Side-chain changes in an antibody Fv modelled against a Chloroflexota peptidase A2 domain-containing protein

The target was a peptidase A2 domain-containing protein from Chloroflexota, possibly a single domain of it: MPNYDAERFDPPAPFAQLSLRHPINRQRTTNVFMLLDSGADATLIPRKALSSLELEVDASQVYELLAFDGTVSYAFPVQPDLIFLNRVFHGRYLVIEAEWGVFGRDILDFVPVVLNGPALTWHEFRQTS

The starting Fv, with heavy (HC) and light (LC) chains each numbered sequentially, was: VH: EVQLLESGGDLIQPGGSLRLSCAASGVTLSDDYMSWVRQAPGKGLEWVSIIYTSGSTTYADSVKGRFTISRDNSKNTLYLQMHSLRAEDTAVYYCARPFNPDNGEVWGKGTTVTVSS VL: DIVMTQSPSFLSASVGDRVTITCRASQGIESIVAWYQQKPGKAPKLLIQAASNLVSGVPSRFSGSGSGTEFTLTISSLQPEDFATYYCQQEYSTPDTFGQGTKVEIK

The predicted pose of the binder on its target:
Amino acid sequence: MPNYDAERFDPPAPFAQLSLRHPINRQRTTNVFMLLDSGADATLIPRKALSSLELEVDASQVYELLAFDGTVSYAFPVQPDLIFLNRVFHGRYLVIEAEWGVFGRDILDFVPVVLNGPALTWHEFRQTS
Amino acid sequence: EVQLLESGGDLIQPGGSLRLSCAASGVTLSDDYMSWVRQAPGKGLEWVSIIYTSGSTTYADSVKGRFTISRDNSKNTLYLQMHSLRAEDTAVYYCARPFNPDNGEVWGKGTTVTVSS
Amino acid sequence: DIVMTQSPSFLSASVGDRVTITCRASQGIESIVAWYQQKPGKAPKLLIQAASNLVSGVPSRFSGSGSGTEFTLTISSLQPEDFATYYCQQEYSTPDTFGQGTKVEIK
């Protein structure tokens, strides 16, 4: 079971590692790190993770991001394949200038996860057969 | 709720041309990539072409230069323009949207193209 | 191109039997494999993605496993509605390719 990350976060937070993939040529970048955040509407991708893929954002559209404190910032959409828990997601995500990204409800509503704060672990919920 | 409906399949002579259409409802075609997959009578599935959200396209070697995939976002319709048809192009043609967490994977019912003299 | 080879090509089984279909990839493809069911005259239906992830609404008697080059689809207790042709598909490398199919007949 993946551990919460205690190096970047105090208190520790549920932090996932995944891969992104260029949707056309299938080139990958690994070691993309994402905070599990059911409070976020949308999944946010760090720009640095995309630079090695040579995947361009859709600059014709801009989205407004509203932080919890009311601070507003802007982001452009991008469509990498997202490979998480051996699943390939073909979605539309927003690019941010940050060291790690955020898994929002656009992904978390379709991947059942268990956050075990007392154990500082998280895992995919799987029905036992 | 989400449907893909192919049309335009016909009986045609070798060397002929045909355009297939795939009308979508309950889903926006421009939000994800779309594909054509075919199945010859009594045979397995064969990928034909993909159009990506950027408008970039890819084709199977067997159809490259003869088939063109395109999309009309105002009509929410996918097309496959086929030229220089051969007997081996005889198949049921499906349009498909790949798996998407919001809607799952969607296939049309297929349209039949028969190429014979 | 990545060749996907299914085994067996054809099988006949009784209601209640456990059925296993194998798919072998010509190179390592991690777990980026889907399984499809196709009934006569119908479009294919996705059963499993990522080798083992059961699609919502698919009966729990279907399961998948494997990674690398060897993958299996298992039907734990075959039902009359499960007669169909089953295909594996890789989405690891372009072009996406399908196995040749496994036809399952029910006695």

All structures and binding outcomes were computed, and none was tested by experiment.

The first mutant, HC p.Asn100Tyr in CDR-H3, behaved in the predictions as an improved binder. The starting design could not be placed reliably on the target, whereas Tyr100 now rested against target His90 and Gly91. A broad aromatic ring probably offered this patch more packing surface than a small amide. This mutant became the current lead.

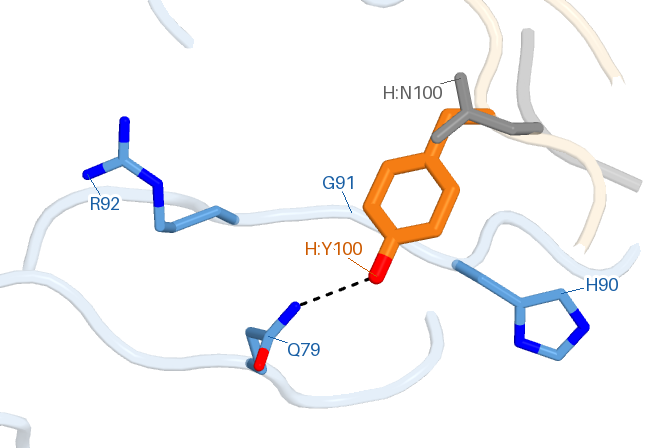
HC p.Asn100Tyr beside target Gln79, His90, Gly91 and Arg92, with the old side chain gray, the new one orange and target residues blue. Here and below, any dashes link polar atoms that lie close in one sampled model; the text follows the consensus of the predictions, so the two can differ.

With LC p.Ser31Gly in CDR-L1 and LC p.Asn53Asp in CDR-L2, predicted binding went up. Ser31 had leaned on target Asn86, which Gly31 only grazed. Asn53 had contacted target Arg87 and hydrogen-bonded to Arg126; Asp53 formed a salt bridge with Arg126, although it approached the like charge of target Glu124. LC Thr94 also met target Arg26. An acid suited the nearby arginines, but neither mutation could be credited alone. Both were carried forward.

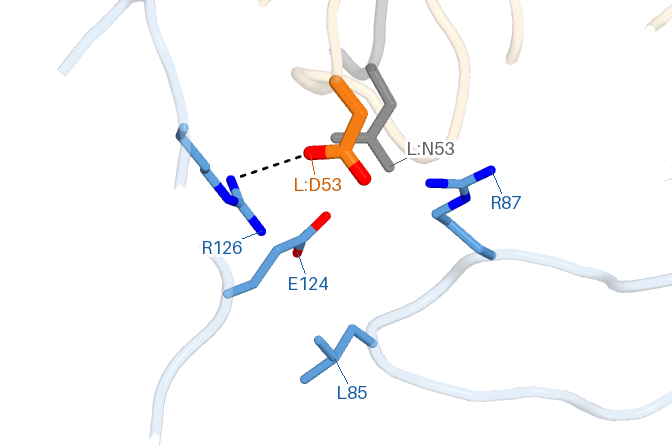
LC p.Asn53Asp among target Leu85, Arg87, Glu124 and Arg126.

After LC p.Ser52Pro in CDR-L2, the modelled interface was plausibly less stable. Ser52 had hydrogen-bonded to target Arg126, while proline, lacking a hydroxyl, scarcely reached it. LC Ala50 also lost contact with target Asn86, and LC Thr94 with target Arg26. The missing bond and a stiffer backbone may both have contributed, and serine was retained.

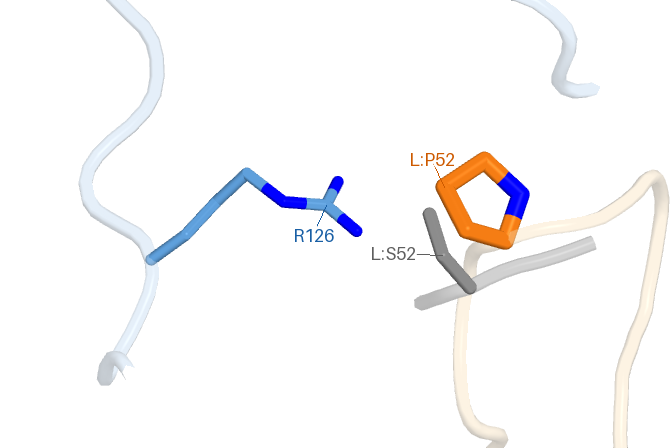
LC p.Ser52Pro next to target Arg126.

Mutant LC p.Asp96Tyr in CDR-L3 was predicted to be a severely compromised binder. Asp96 had formed a salt bridge with target Arg26, and with tyrosine no dependable binding arrangement emerged. Losing the charge, adding bulk, or both could have been responsible. The current lead stood.

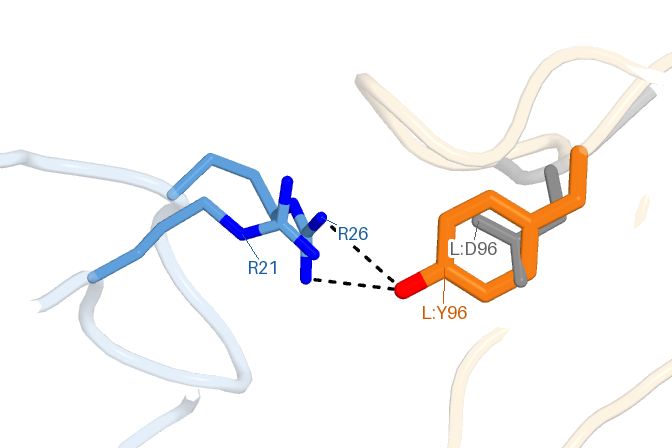
LC p.Asp96Tyr with target Arg21 and Arg26.

When HC p.Pro101Ser in CDR-H3 was combined with LC p.Asp96Tyr, expected binding fell sharply. Pro101 had nestled against target Phe89 and Phe110, and Asp96 had paired with target Arg26, but the mutant could not be positioned with confidence. Serine seemed a poor partner for aromatic rings, yet p.Asp96Tyr alone had been similarly damaging, so its effect remained unknown. Neither mutation was kept.

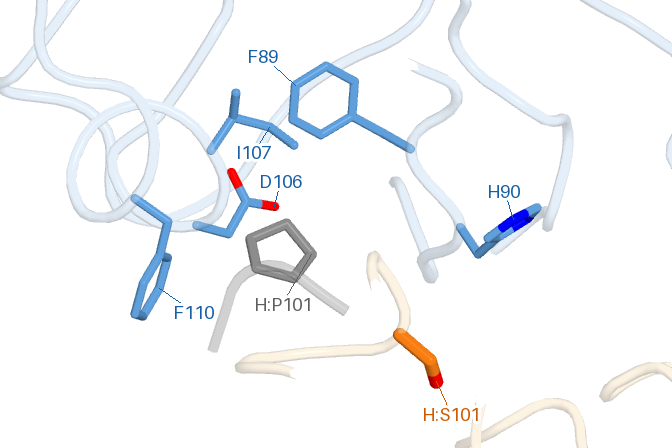
HC p.Pro101Ser, laid onto the earlier design's pose, near target Phe89, His90, Asp106, Ile107 and Phe110.

The computed interface after HC p.Thr53Gln in CDR-H2 was plausibly as stable as before. Threonine had both touched and hydrogen-bonded to target Gln79, whereas glutamine only touched it. LC Gln49 gained contact with target Arg87 as LC Thr94 left target Arg26. The hydrogen bond appeared dispensable, or its loss was offset, and the current lead was unchanged.

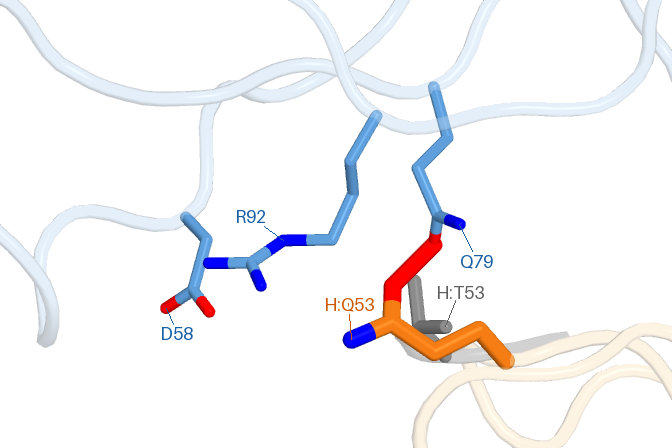
HC p.Thr53Gln with target Asp58, Gln79 and Arg92.

Mutant HC p.Asp102Ser in CDR-H3 emerged from the modelling as an improved binder. Both residues lay against target Phe110, but a small neutral side chain was probably easier to accommodate beside that ring than a carboxylate, which is costly to strip of water. LC Ser93 also gained a backbone hydrogen bond to target Arg26, and LC Asp53 was no longer close to target Glu124. This became the current lead.

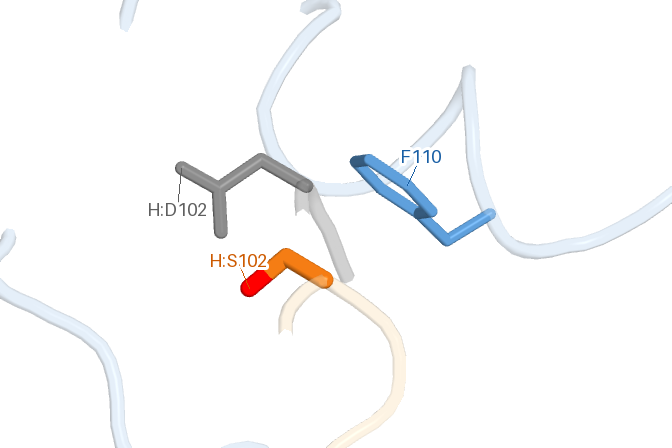
HC p.Asp102Ser against target Phe110.

Predicted binding went down with HC p.Pro101Met. Proline had contacted target Phe89 and Phe110, and methionine additionally reached Tyr93, Asp106 and Ile107. LC Asp53 meanwhile exchanged its packing against target Arg87 for a salt bridge with Arg126. The wider contacts did not explain the decline; proline's rigid ring may have held CDR-H3 in a useful shape. Proline stayed.

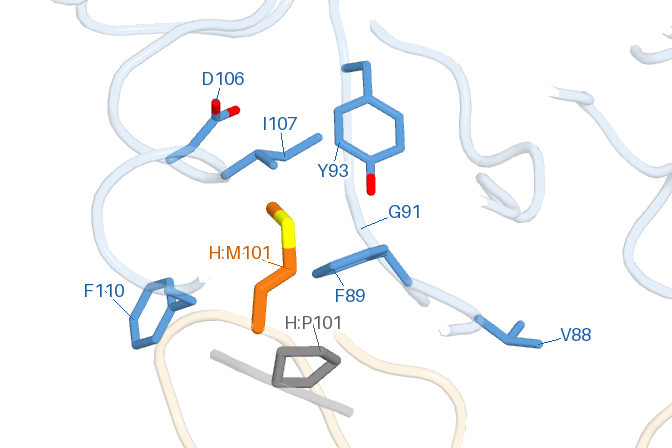
HC p.Pro101Met with target Val88, Phe89, Gly91, Tyr93, Asp106, Ile107 and Phe110.

LC p.Thr94Leu in CDR-L3 left the modelled interface plausibly less stable. Leucine lay against target Arg26 as threonine had, but the surroundings changed. HC Tyr100 traded target His90 for Phe110, LC Ile32 left target Ile83, LC Glu91 lost its salt bridge with target Arg21, and LC Asp53 neared target Glu124. The larger, nonpolar side chain may have shifted the whole Fv, and it was not adopted.

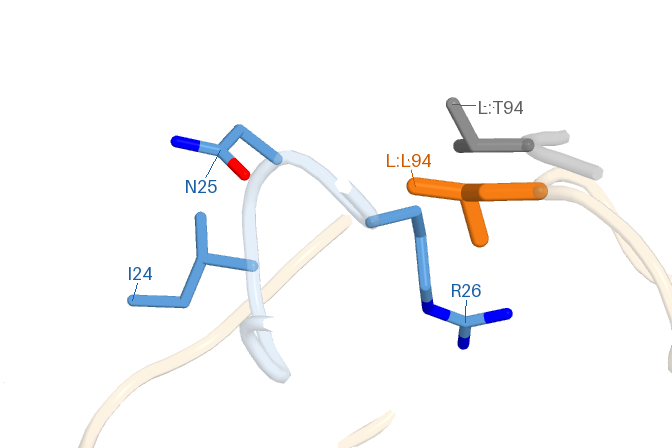
LC p.Thr94Leu beside target Ile24, Asn25 and Arg26.

The mutant carrying HC p.Glu105Met in CDR-H3 and LC p.Gly31Ala behaved as a compromised binder in the predictions. Neither residue at HC position 105 engaged the target consistently. In the current lead, Gly31 made a backbone hydrogen bond to target Asn86, which alanine replaced with simple packing. Contacts of HC Tyr33 with target His90 and LC Ile32 with target Asn86 disappeared, as did the bridge from LC Glu91 to target Arg21. LC Asp53 paired with target Arg126 but approached Glu124. This comparison could not separate the mutations, and both were dropped.

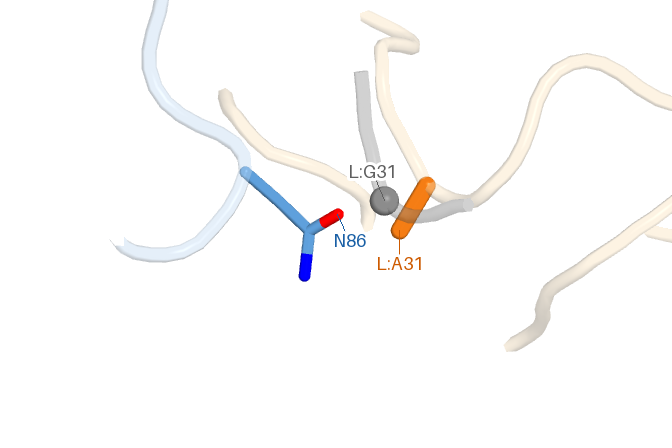
LC p.Gly31Ala, from the double mutant, beside target Asn86.

With LC p.Gly31Ala alone, computed binding went down. Packing again replaced the backbone bond to target Asn86, LC Ile32 lost that residue, and LC Ser93 lost its backbone bond to target Arg26. A new hydrogen bond from HC Tyr33 to target His90 did not compensate, nor did LC Asp53 pairing with target Arg126 near Glu124. Even a methyl group apparently hindered the close approach that glycine allowed, so glycine remained.

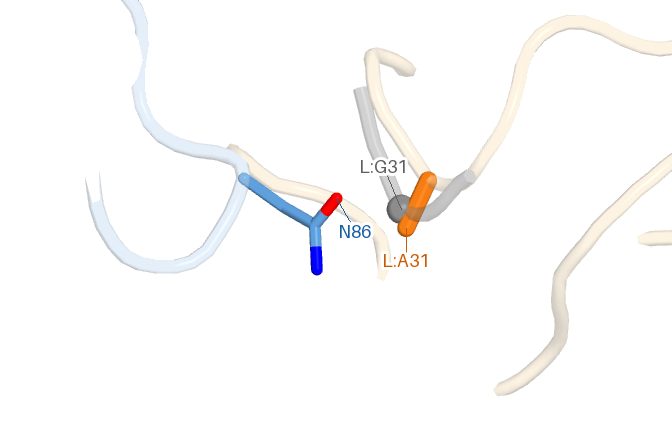
LC p.Gly31Ala, as a single mutation, beside target Asn86.

After LC p.Glu91Thr and LC p.Ser93Gly in CDR-L3, the predicted interface was plausibly more stable. Thr91 preserved the backbone hydrogen bonds to target Arg21 and Arg26, but gave up glutamate's salt bridge with Arg21, packing against Val88 and hydrogen bond to His90. Gly93 kept the backbone bond to Arg26, while HC Pro101 swapped target Phe110 for Arg87. These contacts did not account for the gain, although smaller side chains may have let the loop settle more easily. Both mutations entered the current lead, their separate contributions unresolved.

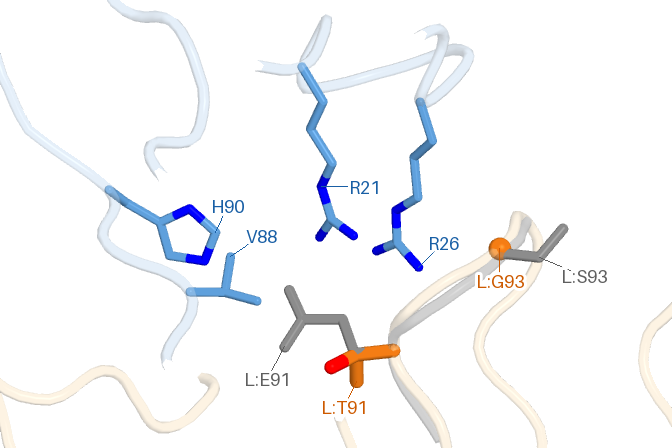
LC p.Glu91Thr and p.Ser93Gly with target Arg21, Arg26, Val88 and His90.

Mutant HC p.Tyr33Met in CDR-H1 was modelled as a binder equivalent to the current lead. Tyrosine had rested on target Pro23 and His90 and hydrogen-bonded to Asp81, while methionine kept only His90. That contact may have been the part that mattered. Tyrosine was retained.

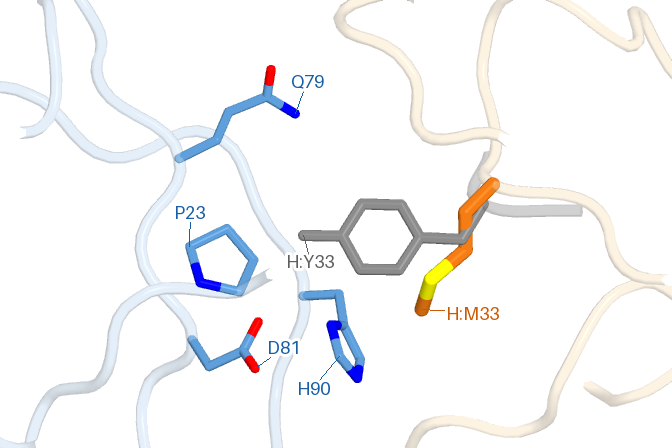
HC p.Tyr33Met with target Pro23, Gln79, Asp81 and His90.

Expected binding stayed put with LC p.Pro95His in CDR-L3. Neither side chain made lasting contact with the target, which probably explained the tolerance. HC Ser56 met target Ile24 and LC Ala50 met target Arg87, while LC Ile32 left target Ile83 and LC Thr91 and Thr94 lost interactions with target Arg26. The mutation was not carried forward.

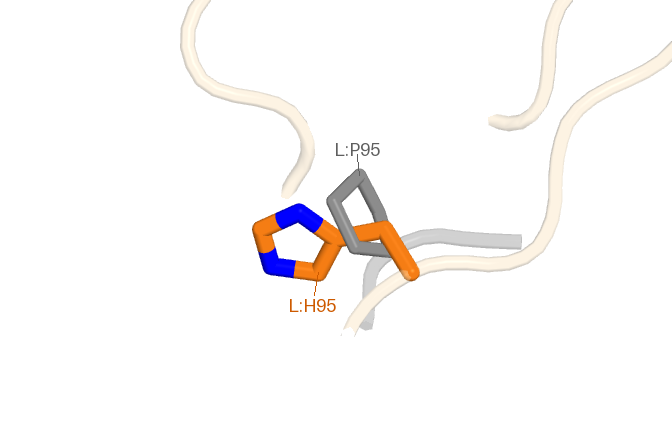
LC p.Pro95His, with no target residue close enough to be drawn.

The best design overall combined HC p.Asn100Tyr and p.Asp102Ser with LC p.Ser31Gly, p.Asn53Asp, p.Glu91Thr and p.Ser93Gly. It had a confidently modelled interface and was predicted to bind far better than the start.

Its sequence was: VH: EVQLLESGGDLIQPGGSLRLSCAASGVTLSDDYMSWVRQAPGKGLEWVSIIYTSGSTTYADSVKGRFTISRDNSKNTLYLQMHSLRAEDTAVYYCARPFYPSNGEVWGKGTTVTVSS VL: DIVMTQSPSFLSASVGDRVTITCRASQGIEGIVAWYQQKPGKAPKLLIQAASDLVSGVPSRFSGSGSGTEFTLTISSLQPEDFATYYCQQTYGTPDTFGQGTKVEIK

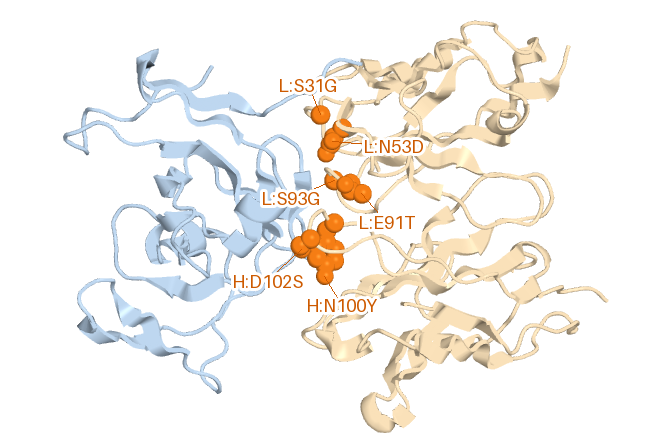
The final complex, with the target pale blue, the binder pale orange and side chains differing from the start as orange spheres.

Against this target, the predictions favored an aromatic residue at HC 100 beside target His90, proline at HC 101 against target Phe89, and a small neutral residue at HC 102 beside target Phe110. HC Tyr33, Tyr52 and Thr53 covered target Pro23, Ile24, Gln79 and Asp81, with some latitude at positions 33 and 53. The target's arginines were met by acidic or polar groups: LC Asp96 at Arg26, LC Glu30 at Arg28, LC Asp53 at Arg87 and LC Ser52 at Arg126, although Glu30 was never varied. The backbone of LC 91 to 93 bonded to target Arg21 and Arg26, with threonine and glycine favored as a pair at 91 and 93. Glycine at LC 31 allowed a backbone bond to target Asn86, next to the hydrophobic contacts of LC Ile32. The changes to avoid were tyrosine at LC 96 above all, followed by alanine at LC 31, proline at LC 52, leucine at LC 94 and methionine at HC 101.